The target is a dirigent protein from the grass family, Poaceae, or possibly one domain of it.

Target sequence: MAVASEVDDGVGGSAGMESTNTGKKVGALDTMFQVSVTNRCTCTVRTVFLRADGFTSAVAVDPKLFRQAGSAGYLVGDGRRIPSAKSVTFQYAWDHYFKMTPASIQAN

Starting minibinder sequence: QNYASKEYQAIHRRASKELEKVLKDPEKLKALKEGGFEKGVEAINEQAKEEGEPFSPAEIEALKKRVASRMEILKKQQ

Co-folded model of the target and the binder:
Amino acid sequence: MAVASEVDDGVGGSAGMESTNTGKKVGALDTMFQVSVTNRCTCTVRTVFLRADGFTSAVAVDPKLFRQAGSAGYLVGDGRRIPSAKSVTFQYAWDHYFKMTPASIQAN
Amino acid sequence: QNYASKEYQAIHRRASKELEKVLKDPEKLKALKEGGFEKGVEAINEQAKEEGEPFSPAEIEALKKRVASRMEILKKQQ
């Protein structure tokens, strides 16, 4: 029963990922995609990590928004607190969309 | 300090540009489809060596990711 202090049960589905093909071309081969990571919990969350297997981008993504953090996955928003209903948004460019899923989230 | 952003973009831009040259040339595109991933990467790298600007290890990795992704797209088009 460590659930209440650890977030995941109290925040099941607490991070929503929306990926949108913006339609904007990048060079001849790629399209710009926008990702919004939204805190859907009534609580504040922090230290959000995503799984994004095989992630590659032809343009640099601001590491304060999205960066690989070793085996923990990809860190969102440099680990900052995200209040209820707020989002972190970033863009990447590739010739296909990457599926992103929550790896871990902490409530505070 | 994160100085890699400009170098990162240049690495990926070069890989994209060199693959684009293959895709725009009907004979090279046919050779890519028939020869496959490994020969396709090798052919691009050998051309770069002959032009006096061999790919760096980081550029090879970007090229491999790019070619692999493009070939999956091409295979779906049959």

Everything said here about structures and binding comes from computational prediction rather than measurement.

## Candidate 1: Y8F, S16M, A58K

We begin with Y8F, S16M and A58K, and predicted binding is reduced. In the starting design, Tyr8 on the binder's helix 1 lies against target Ser57, Val59 and Ala60, hydrogen bonding to the Ser57 backbone. Phenylalanine lacks the hydroxyl for that bond, a plausible cost. But binder Ser16, which grazes target Leu29, changes too, as does binder Ala58, which has no stable contact. The candidate cannot be placed reliably, and the starting design remains our template, the best so far.

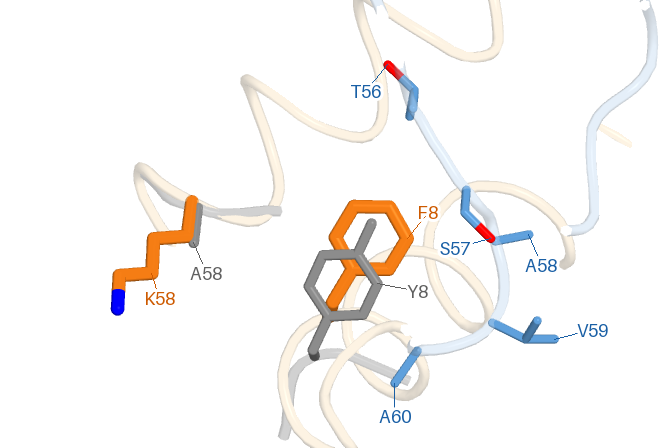
Y8F and A58K, overlaid on the template's pose near target Thr56 through Ala60, with old side chains gray, new ones orange and target residues blue. The close-ups each come from a single predicted structure, whose polar contacts are dashed; only those that persist from model to model count as bonds in the text.

## Candidate 2: M71L

With M71L alone, predicted binding is improved. Neither methionine nor leucine at this helix 4 position holds a contact with the target, so the contacts don't explain the gain. Perhaps the less flexible leucine steadies the binder's own fold. This becomes the template.

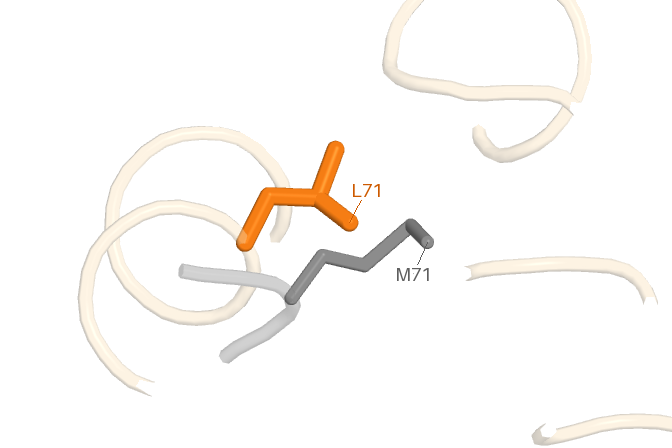
M71L, with no target residue near enough to draw.

## Candidate 3: R66H

Next comes R66H, and predicted binding is sharply reduced. The template's Arg66, on helix 4, forms salt bridges with target Asp30 and Asp95 and rests against target Trp94. Histidine is shorter and mostly uncharged, so it probably cannot bridge those acids, and no dependable pose emerges. Because the mutation comes alone, we can assign the loss to this position.

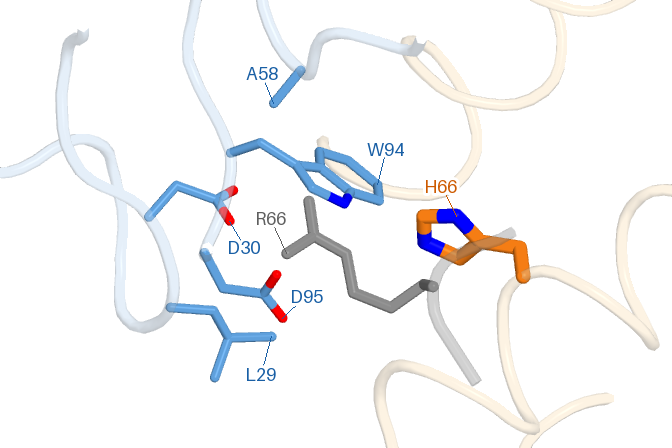
R66H among target Leu29, Asp30, Ala58, Trp94 and Asp95.

## Candidate 4: S5N, E20H, S69N

Combining S5N, E20H and S69N greatly reduces predicted binding. Binder Ser69, on helix 4, hydrogen bonds to target Trp94, Asp95 and His96. Asparagine is polar too, but may be too large for that spot. On helix 1, Ser5 skims target Ala60 and Glu20 leans on target Ala28, so their replacements could contribute. The new contacts are uncertain.

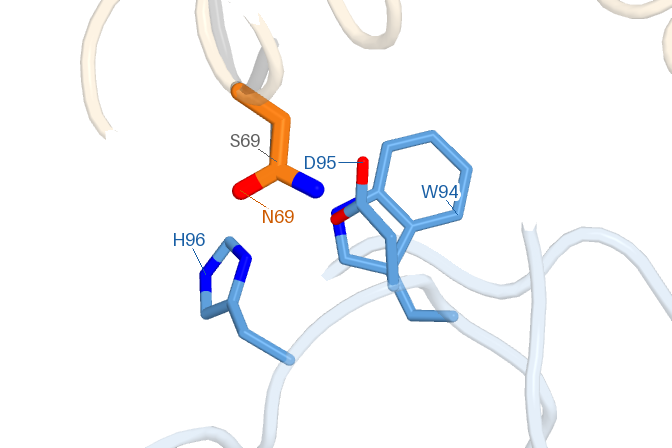
S69N, overlaid on the template's pose beside target Trp94, Asp95 and His96.

## Candidate 5: Q1L, K65L, S69L

When we introduce Q1L, K65L and S69L, predicted binding is strongly reduced. Leucine's side chain cannot make the hydrogen bonds of binder Ser69, which is a likely problem. However, binder Lys65 also loses its charge where it meets target Thr56 and Trp94, and the terminal Gln1, which brushes target Pro63, is replaced. There is no reliable pose, and the effects cannot be separated.

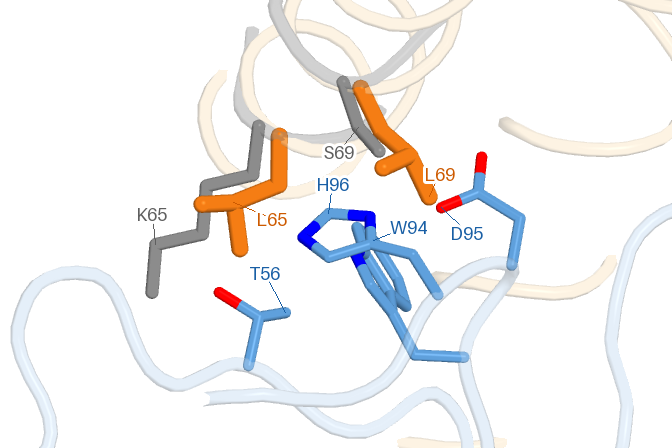
S69L and K65L, overlaid on the template's pose with target Thr56, Trp94, Asp95 and His96.

## Candidate 6: Y8W, R66E, R70P

Y8W, R66E and R70P together leave predicted binding much reduced. The binder has no settled placement, and each mutation offers a possible reason. Glutamate puts a negative charge where Arg66 pairs with target Asp30 and Asp95. Proline removes Arg70's salt bridge to that same Asp95 and may distort helix 4. Tryptophan adds bulk and gives up Tyr8's hydroxyl beside target Ser57.

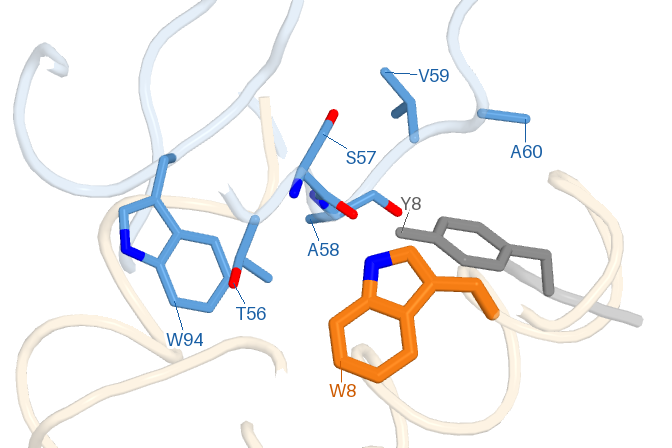
Y8W, overlaid on the template's pose near target Thr56 through Ala60 and Trp94.

## Candidate 7: H12E, S16A, K65N

For H12E, S16A and K65N, the result is a large reduction in predicted binding. In the template, His12 sits against target Ala58, Ser16 lightly touches target Leu29, and Lys65 reaches target Thr56 and Trp94. A carboxylate may suit that nonpolar alanine poorly, and asparagine may be too short to stand in for lysine. Both ideas are tentative, since the mutations come together and the pose is unresolved.

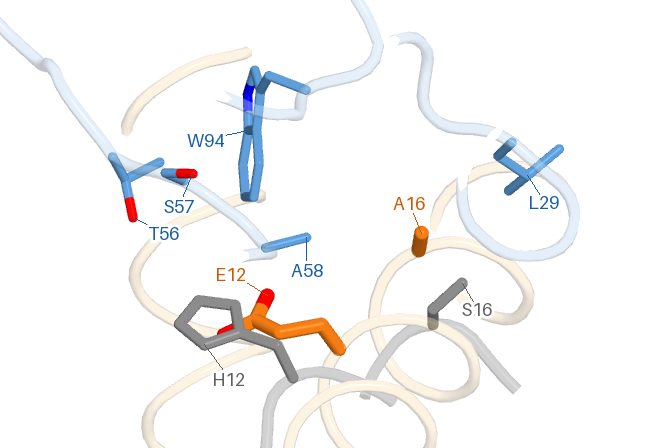
H12E and S16A with target Leu29, Thr56, Ser57, Ala58 and Trp94.

## Candidate 8: Y8L

Now take Y8L by itself: predicted binding is reduced. Leucine keeps the contact with target Ala60 but loses those with Ser57 and Val59, including the backbone hydrogen bond. Binder His12 picks up a contact with target Trp94, which does not make up the difference. Hydrophobicity alone seems insufficient where tyrosine offers both a broad ring and a polar tip.

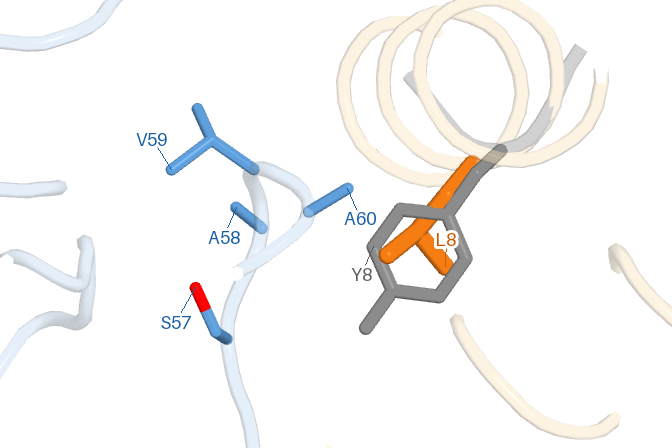
Y8L beside target Ser57, Ala58, Val59 and Ala60.

## Candidate 9: Y8F, S16M, S69A

Here Y8F and S16M join S69A, and predicted binding is heavily reduced. Gone are the hydroxyls with which binder Tyr8 bonds to target Ser57, and binder Ser69 to target Trp94, Asp95 and His96. No trustworthy pose remains. The drop exceeds that of candidate 1, which shares Y8F and S16M. That casts suspicion on S69A, although the templates differ and the earlier candidate also carries A58K.

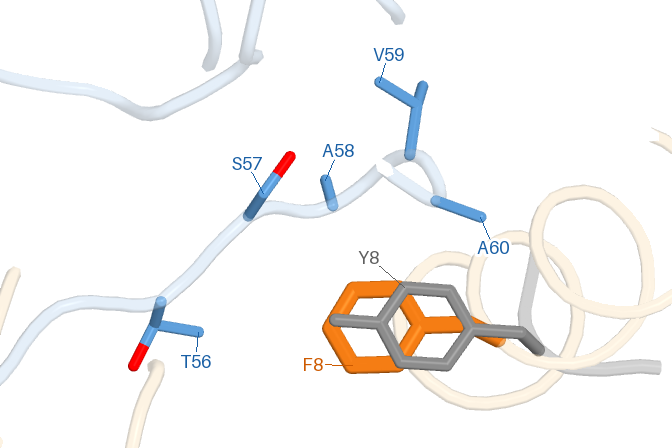
Y8F, overlaid on the template's pose along target Thr56 through Ala60.

## Candidate 10: Q1D, Y8F, L23A

With Q1D, Y8F and L23A, we see predicted binding reduced by a wide margin. Binder Gln1 and Leu23 make only glancing contacts, with target Pro63 and Leu29 respectively, and the candidate's placement is unclear. The missing Tyr8 hydroxyl is again a suspect, but shortening Leu23 or adding charge at the terminus could also matter.

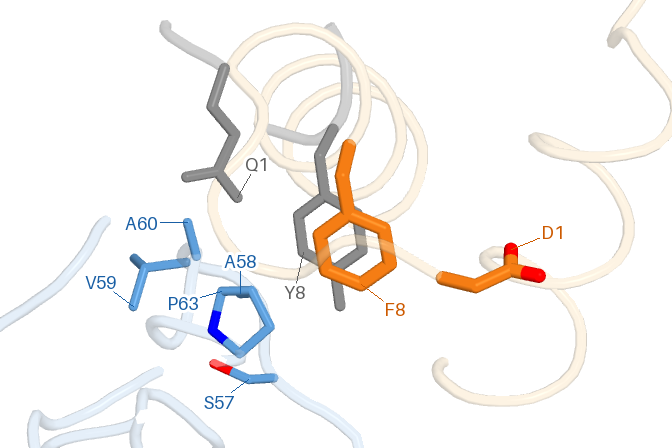
Y8F and Q1D with target Ser57 through Ala60 and Pro63.

## Candidate 11: Q9E, A31K, K75E

The set Q9E, A31K and K75E improves predicted binding. On helix 1, Gln9 only brushes target Ala58 and Val59, whereas Glu9 settles against Val59 and hydrogen bonds to the target's Ala60 backbone. A carboxylate is a good acceptor for a backbone NH, which may explain the gain. Binder positions 31 and 75 have no lasting target contact before or after, though indirect effects are possible. All three mutations enter the template.

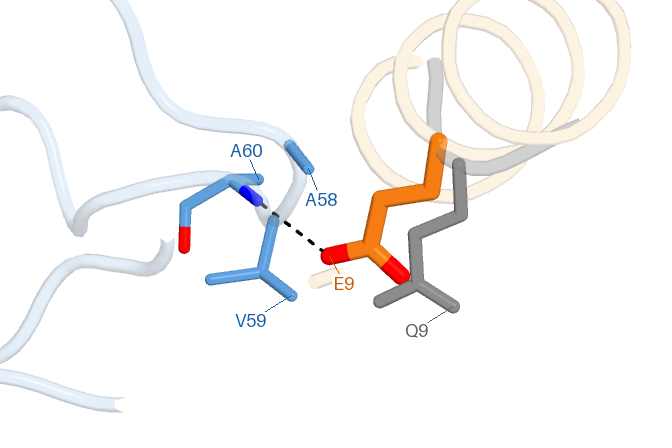
Q9E next to target Ala58, Val59 and Ala60.

## Candidate 12: A62V

After A62V, predicted binding is essentially unchanged. Neither side chain at this helix 4 position engages the target consistently. Binder His12 gains a hydrogen bond to the target's Ser57 backbone, which shows that an added contact need not bring a better result. We keep the existing template.

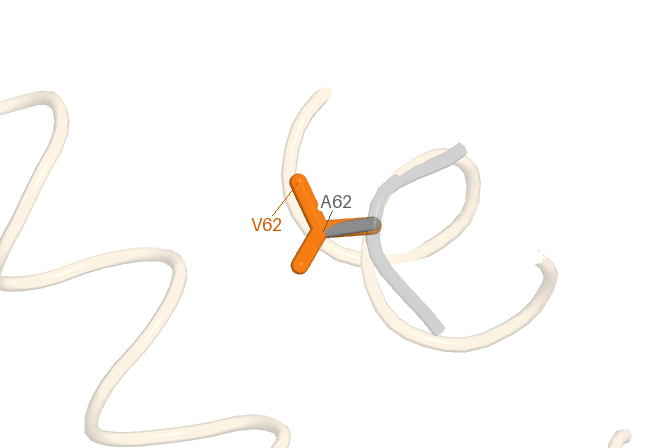
A62V, with no target residue within drawing range.

## Candidate 13: F37V

F37V leaves predicted binding about the same. This helix 3 position makes no persistent target contact as either phenylalanine or valine, so the ring appears dispensable for the modelled interface. The mutation is not carried forward.

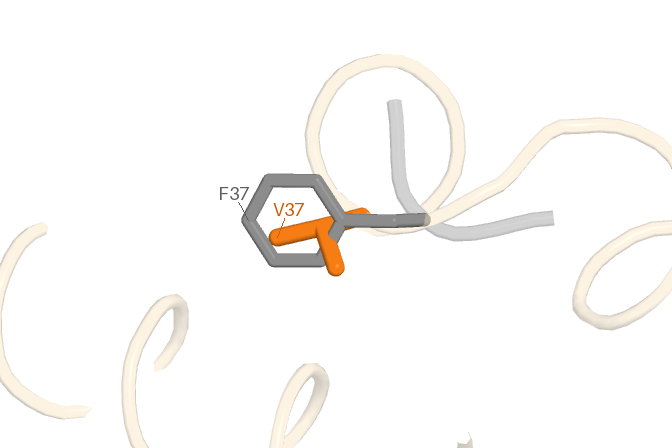
F37V, with no target residue close enough to appear.

## Candidate 14: E9D, E53K, F55L

Now we make E9D, E53K and F55L, and predicted binding is improved. Binder Asp9 preserves glutamate's contact with target Val59 and its bond to the Ala60 backbone. Binder loop positions 53 and 55 hold no target contact either way. The shorter acid might make the same bond with less flexibility, but the contacts don't reveal which mutation helps. This is the new template.

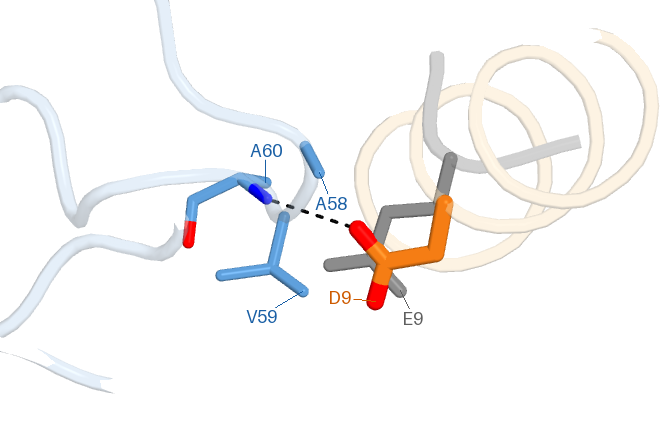
E9D alongside target Ala58, Val59 and Ala60.

## Candidate 15: D9E, K31Y, I73A

Applying D9E, K31Y and I73A reduces predicted binding steeply. Binder Glu9 retains the aspartate's contacts, and position 31, on helix 2, still has no stable one. The clearest difference is on helix 4, where Ile73 lies against target Asp95 and alanine does not. Binder Arg70 also loses its salt bridge to Asp95, and binder Leu23 its contact with target Leu29, although binder Lys65 gains one with target Trp94. Isoleucine's bulk may help seat the helix, but I73A is not tested alone.

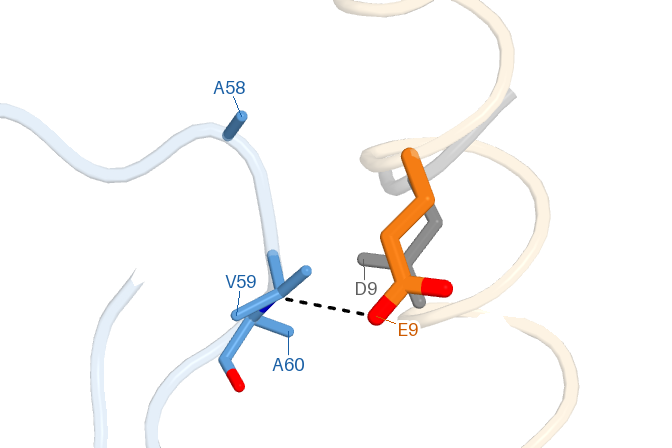
D9E near target Ala58, Val59 and Ala60.

## Candidate 16: L19F, E20Q, K65E

Under L19F, E20Q and K65E, predicted binding is severely reduced. The template's Leu19 and Glu20 meet target Leu29 and Ala28 respectively, while its Lys65 touches target Thr56. Phenylalanine might crowd the paired leucines, and reversing the charge at position 65 might disfavor helix 4's approach to the target's aspartates. The pose is too uncertain to check either idea.

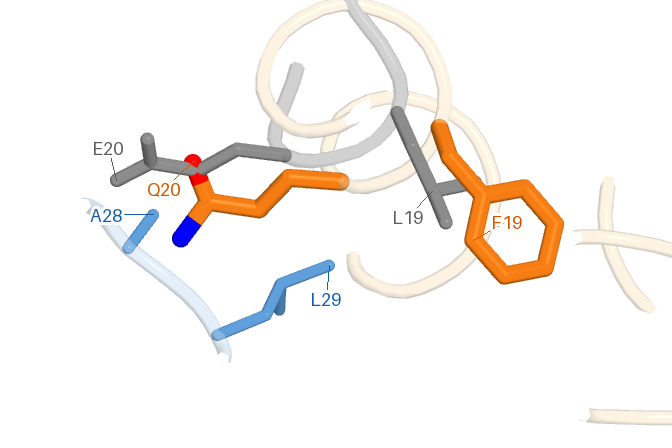
E20Q and L19F facing target Ala28 and Leu29.

## What this target wants

The overall best is candidate 14, whose predicted binding is greatly improved over the start and whose interface is modelled with confidence. It carries Q9D (by way of glutamate), A31K, E53K, F55L, M71L and K75E.

Final sequence: QNYASKEYDAIHRRASKELEKVLKDPEKLKKLKEGGFEKGVEAINEQAKEEGKPLSPAEIEALKKRVASRLEILEKQQ

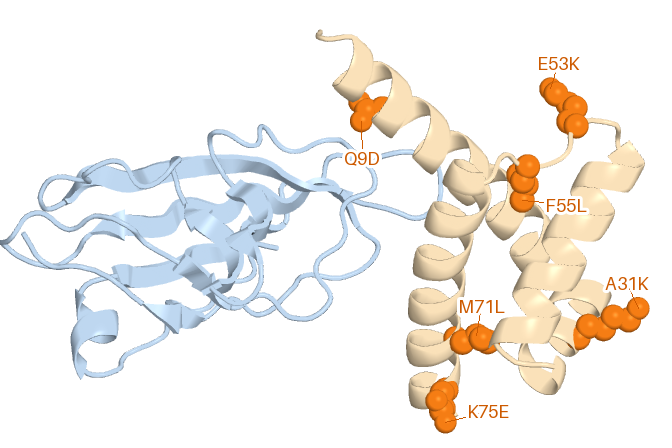
The whole final complex, with the target pale blue, the binder pale orange and side chains that differ from the start as orange spheres.

Binder helices 1 and 4 carry the interface. On helix 1, the predictions favor side chains that lie along the target's Ser57 to Ala60 loop and bond to its backbone: tyrosine at position 8 and an acid, aspartate in the best design, at position 9. Binder His12 covers target Ala58, binder Leu19 and Leu23 give target Leu29 nonpolar partners, and binder Glu20 rests on target Ala28.

On helix 4, they favor a long, positive arginine at position 66 for target Asp30 and Asp95. Combined mutations also suggest keeping a small hydroxyl-bearing serine at 69 for target Trp94 through His96, arginine at 70 and bulky isoleucine at 73 for target Asp95, and lysine at 65 beside target Thr56.

The predictions argue most directly against histidine at 66 and leucine at 8. Less directly, they discourage other replacements of Tyr8 or Ser69, acids at 65 or 66, proline within helix 4 and trimming Ile73. They favor preserving these contacts while exploring the interface's edge and positions outside it, as with leucine at 71.